The target was the chaperone protein EcpD from Gammaproteobacteria. Its binding site combined a largely hydrophobic patch of β-strand side chains with neighbouring loops and a short helical stretch. The binder was a 124-residue nanobody (VHH). All structures and binding outcomes were computed predictions, and none was measured experimentally.

Target sequence: MTRSLYRFTFMPQITRTARRWAALSLCLMSFASTHASASVTLLGNRVIYPAEAREKTLQFTNDDGTPALIQIWLDINNPKSTPENADAPFIASPQIFRMNPHSGQMVRLSFVGQPLPRDRESLFYLNFLQVPAVRQTDSDKNKLLLVVTNRLKVFYRPAGLAGDANHVIDRLSLRQAGNALHVDNPTGYYANVSQAAILSGAKRTVIPQADLIPPFSQASWPVNGEVRQVALRVINDYGVEITRTLSVAR

Starting nanobody: QVQLVESGGGLVQAGGSLRLSCAASGRTYDVAVVGWFRRAPGKEREFVATIIVVSGAAFYTDSVKGRFTISRDHAKNTVSLQMNSLRPEDTAVYYCAARSLLTFSTRQEEYSYWGQGTRVTVSA

Predicted starting complex, target first:
């Protein structure tokens, strides 16, 4: 989960009167982009933890003009995890901290679990909760139900894996058998598929079951009719969606 | 696991003062919020005060505002409740509780670790 800020700039073919309107709109958009949703962010929108590292340093940044309290916990695969039931074998130091306005905080993340496979990535999740540095009242209890935690993937990555994590999409292969589309990931990396869509002429149909494909694994997604081409979106190490159109084998 | 131990309860006359302490041991890194609750005879357990340990920010139920102060001791992994201007209606067993999630709560169900309680009796 990432917080993304989008800025739009357009200036072609502007008359003198439209230029004044466009300049006002551009200033408002630039001002909004500069101040939009200022909050605490983790540098990058995922964590790549080298398996051989004793620790990985995470950089948190508070771009807001108000102080914040941060709480971190890690889980194996529980989107509803809490600090109490966190079960991933990592220690974050510090786990709980205050950030001044416009400040940074380094957090050391250390793997403390049993040995994991050396031929493939292992996946965990890092959660962080940002809490306003103001008192809450009894009437504010509903704000706890509305607090959105930030949840990021943590890839525990051994050295020496074949290929390149940023090019996993080029190694995926698709095969149809009846009403199932089989997608093979022959790599030691997770294929973080964010969307798959069937392309048929001008029509584009999203496959709602498309999801992350573990290392050395196949996914099977239900489809209707003959599927010849699929547009895949896969998220790379930098959190960027890479799109490729892949042909479906028979 | 977190273990909590209360101390400082006792008998005091109305208008008097008493200081309760809550010592935490075990996985104290999991103690984000500490609260005090109390159970008067024949009544349900109710919220008294809470503190966010990392910041010292505190919140109180209305009936104790201005009389009770919750604080943390940097040196000892303890949280204290200073109770001044005590009244007979403050008579209760007082419980220290800890919550791992970094948000205030007045609901006892949201606290996972509990002490065994310390009795406070305020005589007329």
């Amino acid at each position: 989960m990432t917080r993304s800020l989008y800025r739009f700039t357009f200036m072609p073919q502007i008359t003198r009167t439209a230029r004044r309107w466009a300049a006002l709109s551009l200033c408002l958009m630039s001002f909004a982009s500069t101040h939009a949703s200022a909050s605490v962010t983790l540098l990058g929108n995922r964590v790549i933890y080298p398996a051989e590292a004793r620790e990985k340093t995470l950089q948190f940044t508070n771009d807001d003009g108000t102080p914040a309290l941060i709480q971190i916990w890690l889980d194996i695969n529980n989107p509803k995890s809490t600090p109490e039931n966190a079960d991933a074998p990592f220690i974050a130091s510090p786990q709980i901290f205050r950030m001044n306005p416009h400040s940074g905080q380094m957090v050391r993340l250390s793997f403390v679990g049993q040995p994991l496979p050396r031929d493939r990535e292992s996946l965990f999740y890092l959660n962080f909760l940002q809490v306003p540095a103001v008192r809450q009242t009894d009437s504010d209890k509903n704000k706890l139900l509305l607090v959105v935690t930030n949840r990021l993937k943590v890839f525990y990555r051994p050295a020496g894996l074949a290929g390149d994590a940023n090019h996993v999409i080029d190694r995926l292969s698709l095969r149809q058998a009846g009403n199932a589309l089989h997608v093979d990931n022959p790599t030691g990396y997770y294929a973080n598929v964010s969307q798959a869509a069937i392309l048929s002429g001008a029509k584009r149909t999203v496959i709602p079951q498309a999801d992350l494909i573990p290392p050395f694994s196949q996914a099977s997604w239900p489809v209707n009719g003959e599927v010849r081409q699929v547009a895949l979106r896969v998220i790379n190490d930098y959190g960027v969606e890479i799109t490729r159109t892949l042909s479906v084998a028979r | 696991q977190v273990q909590l131990v209360e101390s400082g309860g006792g008998l005091v006359q109305a208008g008097g003062s008493l200081r309760l302490s809550c010592a935490a041991s075990g996985r104290t890194y999991d103690v984000a919020v500490v609260g005090w609750f109390r159970r008067a005879p024949g009544k349900e357990r109710e919220f008294v005060a809470t503190i966010i340990v990392v910041s010292g920010a505190a919140f109180y139920t209305d009936s104790v505002k201005g009389r009770f102060t919750i604080s943390r001791d940097h040196a000892k992994n303890t949280v204290s409740l200073q109770m001044n201007s005590l009244r007979p209606e403050d008579t209760a067993v007082y419980y220290c509780a800890a919550r791992s999630l970094l948000t205030f709560s007045t609901r006892q169900e949201e606290y996972s670790y509990w002490g065994q309680g310390t009795r406070v009796t305020v005589s007329a």

Residues were numbered sequentially along each chain, without an antibody numbering scheme. In the starting model, Ile52, Val54 and Ser55 of the nanobody's CDR2 loop gathered around target Leu69, while CDR3 lay against the strands and hydrogen-bonded to target Gln71 and Glu84. Each design was made from, and compared with, the best one so far, called the parent.

The first design combined V53L in CDR2 with L102V and T103P in CDR3. Binder Val53 had no steady target contact, and Thr103 only grazed target Leu129, Val131 and Leu144. Binder Leu102 rested against target Leu69, Gln71, Ile96 and Val131, with a backbone hydrogen bond to Gln71. This binder was predicted to bind far more weakly than the parent, and it could not be placed reliably. Proline restricts the backbone and may have distorted CDR3, but the effects of the three replacements could not be separated.

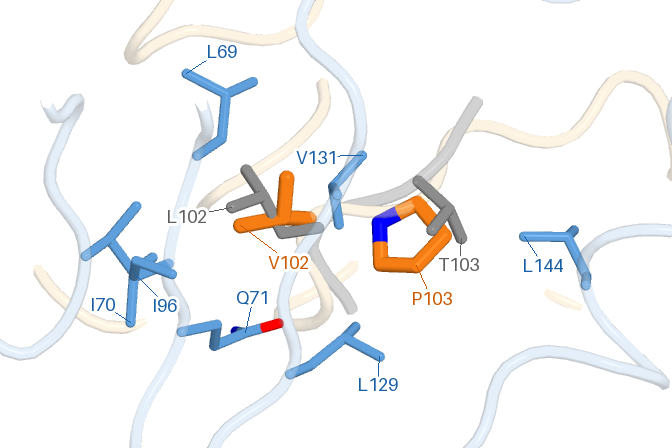
L102V and T103P near target Leu69, Gln71, Ile96 and Val131, with old side chains in gray, new ones in orange and target residues in blue. Throughout, dashed lines are the polar contacts of just the one model drawn; the discussion ignores those that don't recur across predictions.

A32G removed the methyl group of a CDR1 alanine that lightly touched target Gln71 and Ile96. The replacement was classed as strongly reducing predicted affinity, and no dependable complex emerged. Such slight contacts hardly explained the loss, although glycine's flexibility, or the small cavity left behind, may have unsettled the binding loops.

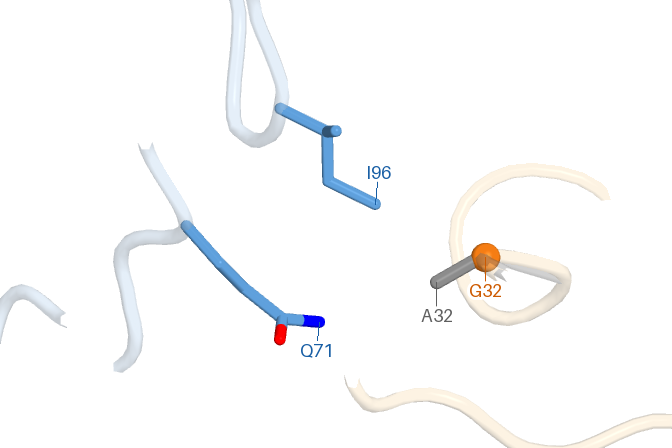
A32G beside target Gln71 and Ile96.

L102Q put a polar amide in place of the CDR3 leucine that lay among target Leu69, Gln71, Ile96 and Val131. The binder bearing it fell far short of the parent in the predictions and had no well-defined position on the target. Glutamine is close to leucine in size, so the likely problem was the cost of burying a polar group among mostly nonpolar neighbours.

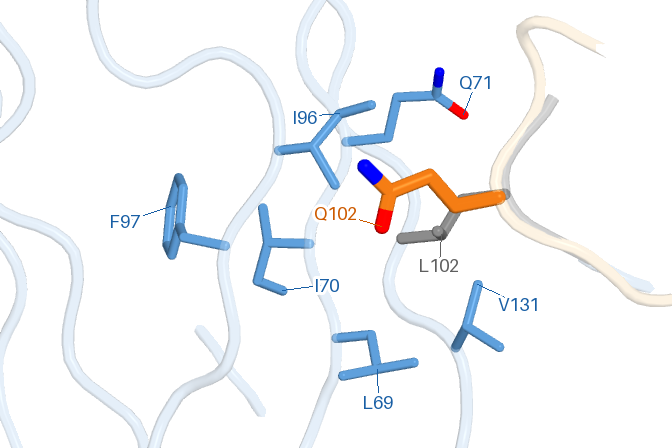
L102Q among target Leu69, Gln71, Ile96 and Val131.

T103L enlarged the CDR3 threonine that skimmed target Leu129, Val131 and Leu144. With this replacement, affinity was expected to stay about the same, and the parent was kept. The leucine packed against target Val131, but the binder shifted and its Phe104 lost contact with target Arg135. The gain and the loss may have cancelled.

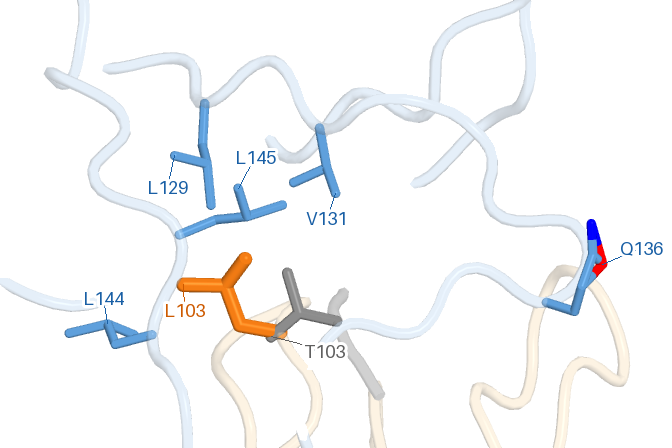
T103L with target Leu129, Val131, Gln136, Leu144 and Leu145.

R99F placed an aromatic ring at a CDR3 position where arginine had made no consistent contact with the target. The computed verdict was severe impairment, with no reliable binding arrangement. Direct contacts did not explain this result. The arginine may instead have supported the shape of the loop.

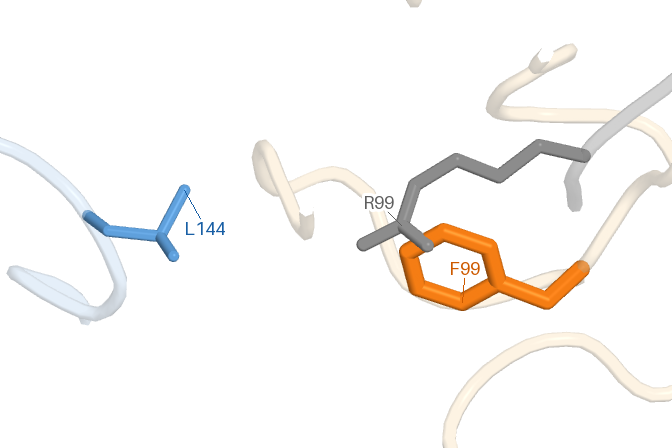
R99F with target Leu144.

D30S removed the charge of a CDR1 aspartate that brushed target Gln95. This binder was predicted to bind about as strongly as the parent and was not carried forward. The serine made no steady target contact, suggesting that neither the charge nor the glancing contact had contributed much.

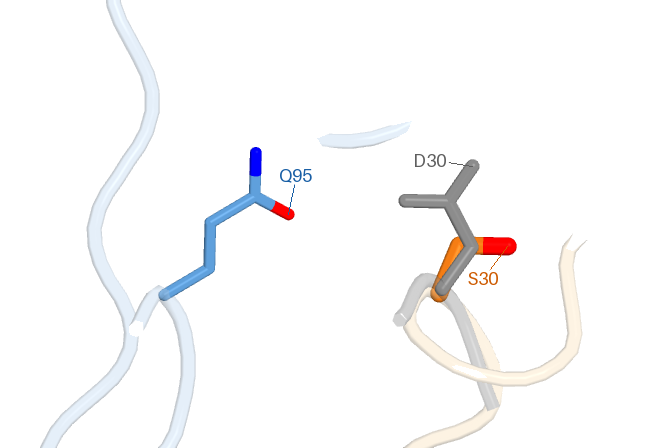
D30S near target Gln95.

D30L exchanged the same aspartate, at the edge of target Gln95, for a larger, nonpolar residue. It was classed as affinity-enhancing in the model, and the design became the parent. The leucine packed against target Pro83 and the binder shifted, bringing its Tyr113 against target Glu84 while its Phe104 left target Arg135. Since serine had removed the charge without benefit, the gain probably came from hydrophobic contact with the proline ring and the accompanying repositioning.

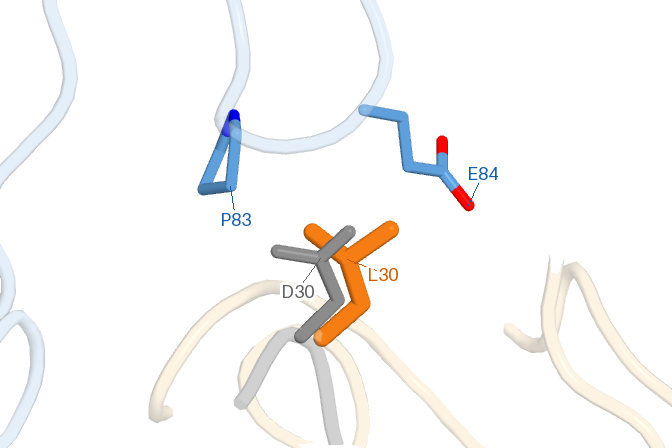
D30L beside target Pro83 and Glu84, with the earlier binder overlaid on the new pose.

Y29H changed a CDR1 tyrosine that leaned on target Gln95 in the new parent. The binder bearing it performed like the parent in the predictions and was set aside. Histidine kept the contact with Gln95, so the smaller ring appeared sufficient there.

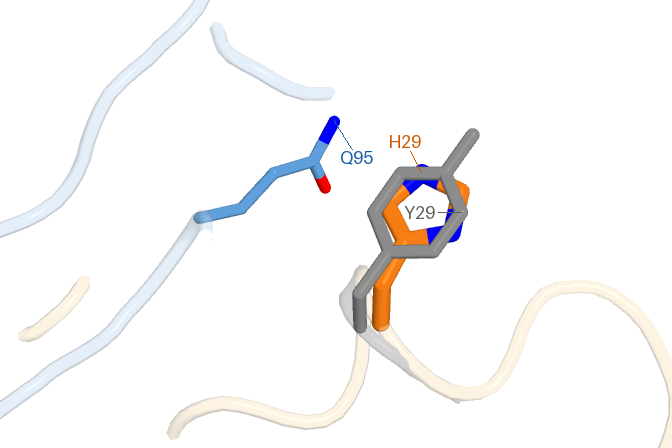
Y29H beside target Gln95.

L102V, made alone, shortened the CDR3 leucine that now contacted target Leu69, Ile70, Gln71 and Ile96. Affinity was expected to hold roughly steady, and the parent remained. Valine lost the Ile70 contact but kept the others, along with the backbone hydrogen bond to Gln71. As the pose shifted, binder Thr103 met target Val131, while binder Val54 and Ser55 withdrew from target Leu69. The contrast with glutamine suggested that nonpolar character mattered more here than length.

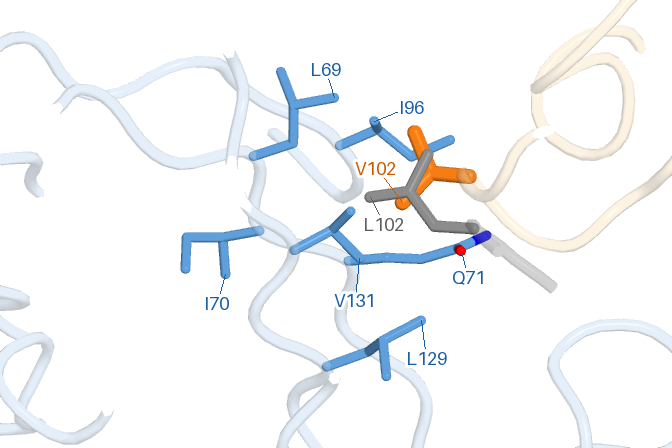
L102V among target Leu69, Ile70, Gln71 and Ile96.

T106L replaced a CDR3 threonine that had no regular partner on the target. The predicted verdict was essentially no change, and the replacement was not retained. The binder moved and the leucine reached target Asp140. A nonpolar side chain probably gained little from lying against a charged residue that favors water.

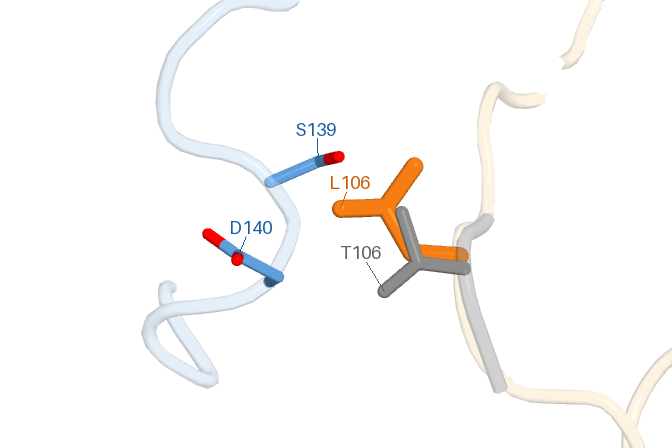
T106L near target Ser139 and Asp140, with the earlier binder overlaid on the new pose.

The next design combined V54I in CDR2 with L102I and R107K in CDR3. Binder Val54 had touched target Leu69, Ile96 and Phe97, binder Leu102 had occupied the adjoining patch around target Gln71, and binder Arg107 had made no steady contact. The design was predicted to bind about as strongly as the parent, which was kept. Both isoleucines preserved the earlier contacts, and the one at 102 added target Val131. Binder Leu30 also reached target Glu84, while the lysine found no lasting partner. These conservative changes seemed tolerated as a group, but their extra contacts brought no evident advantage.

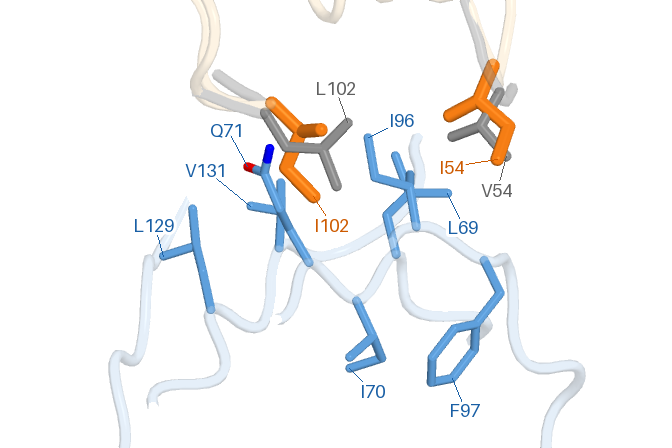
L102I and V54I with target Leu69, Gln71, Ile96, Phe97 and Val131.

S55D added a negative charge in CDR2, where serine had rested against target Leu69. It was classed as enhancing predicted affinity and joined D30L in the parent. The aspartate still touched Leu69, and the new contacts arose elsewhere: binder Phe59 packed against target Gln136, and framework Tyr60 formed a backbone hydrogen bond with that glutamine. The benefit may have come from better seating of this stretch of the binder. Attraction to nearby target Arg98 was also plausible, although no salt bridge was identified.

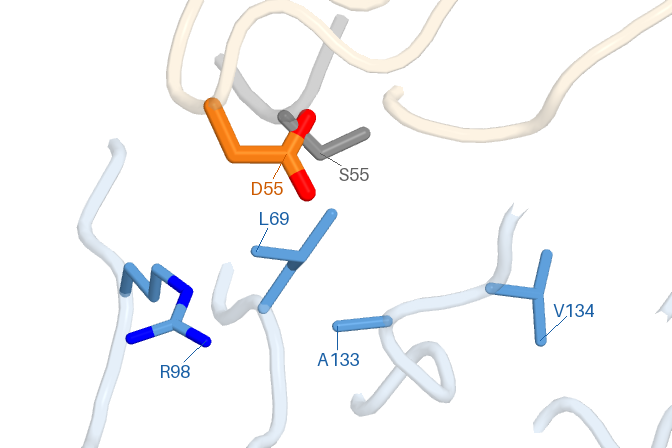
S55D with target Leu69, Arg98, Ala133 and Val134.

V53L, L102V and T103V were then introduced together. In the parent, Val53 had no steady contact, Leu102 lay against target Leu69, Ile70, Gln71 and Ile96, and Thr103 touched target Val147. The binder bearing all three outperformed the parent in the predictions and replaced it. Its Val102 traded target Ile70 for Val131 and kept the backbone bond to Gln71, its Val103 contacted target Val131 and Val147, and its Leu53 had no consistent partner.

Valine resembles threonine with a methyl in place of the hydroxyl, which plausibly suited the two target valines, but no single replacement could be credited. The first design had also carried V53L and L102V, so its proline became the likelier cause of that loss, although the parents differed too.

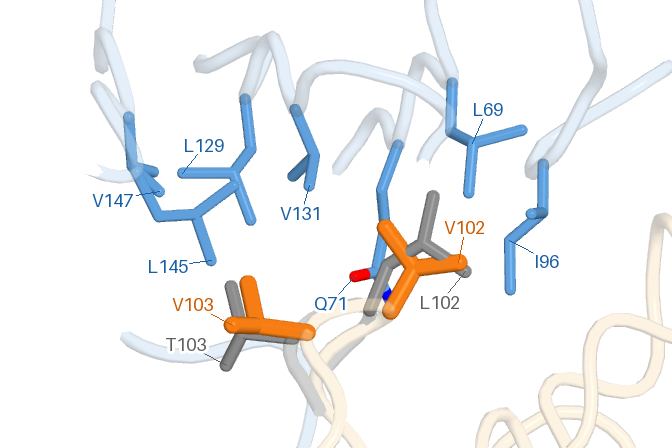
L102V and T103V with target Leu69, Gln71, Ile96, Val131 and Val147.

V102D placed a carboxylate where the binder's valine met target Leu69, Gln71, Ile96 and Val131. Affinity was expected to fall sharply, and the parent stood. No trustworthy bound structure was obtained. As with glutamine, the probable cause was the cost of stripping water from a polar group, here a charged one, against a hydrophobic surface.

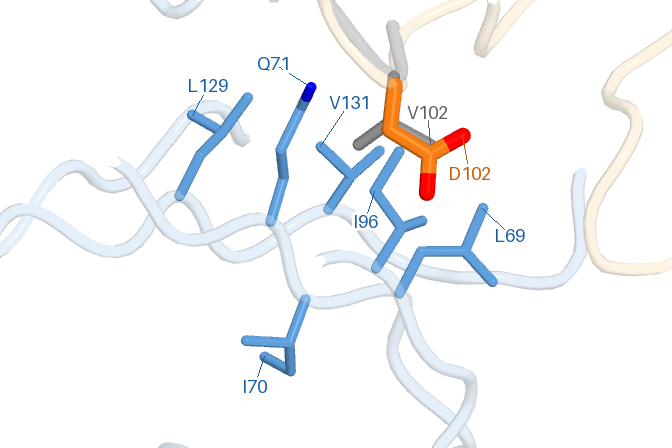
V102D among target Leu69, Gln71, Ile96 and Val131.

S100L replaced a CDR3 serine that touched and hydrogen-bonded to target Glu84 and made a backbone hydrogen bond to target Gln71. The computed verdict was no appreciable change, so the parent was retained. Leucine kept the backbone bond and the packing, but neither it nor binder Ser112 still hydrogen-bonded to Glu84. Those polar bonds may have been worth little, or the larger side chain may have compensated for them.

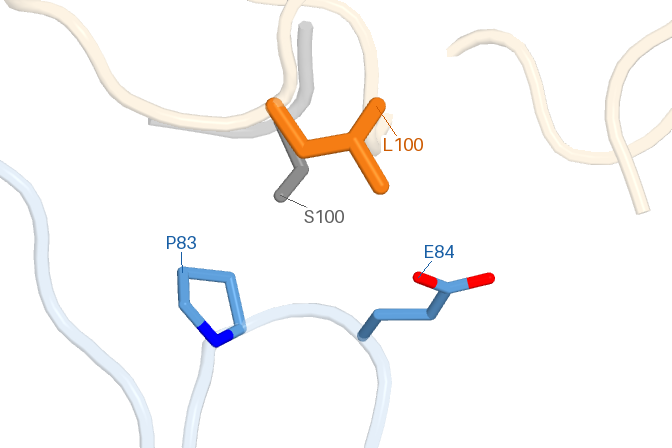
S100L beside target Pro83 and Glu84.

The best design overall carried D30L, V53L, S55D, L102V and T103V. It ranked far above the start in predicted binding, and its interface was modelled with confidence.

Best design: QVQLVESGGGLVQAGGSLRLSCAASGRTYLVAVVGWFRRAPGKEREFVATIILVDGAAFYTDSVKGRFTISRDHAKNTVSLQMNSLRPEDTAVYYCAARSLVVFSTRQEEYSYWGQGTRVTVSA

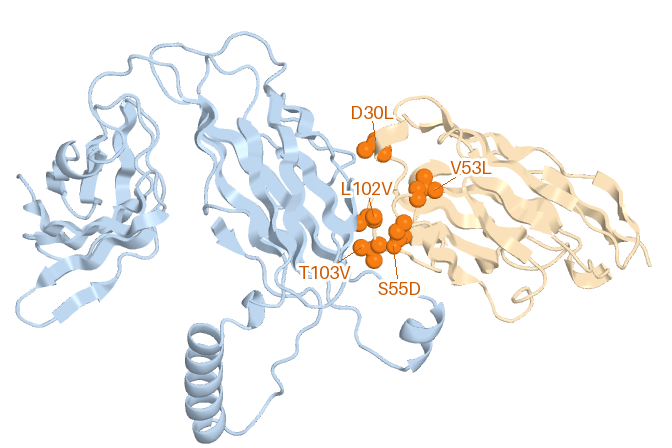
The whole final complex, with the target in pale blue, the binder in pale orange and side chains that differ from the start as orange spheres.

Taken together, the predictions favored a binder that covered the target's hydrophobic strands with aliphatic side chains. Binder position 102 was central, accepting leucine, valine or, in a combined design, isoleucine against target Leu69 and Ile96, while backbone hydrogen bonds from positions 100 and 102 held target Gln71. Binder Ile52 and Val54 extended this cover, and the best design added Val103 against target Val131 and Val147. Around that core, the models favored leucine at binder position 30, against target Pro83, and aspartate at 55, which came with contacts from binder Phe59 and Tyr60 to target Gln136. Binder Ser100, Ser112 and Tyr113 offered hydrogen bonds to target Glu84, although those from the serines appeared replaceable.

The predictions disfavored glutamine or aspartate at binder position 102, glycine at 32, phenylalanine at 99 and, less certainly, proline at 103. Binder Ala32 and Arg99 appeared worth keeping despite little direct contact, whereas a new contact alone, as with leucine at 106, did not ensure stronger predicted binding.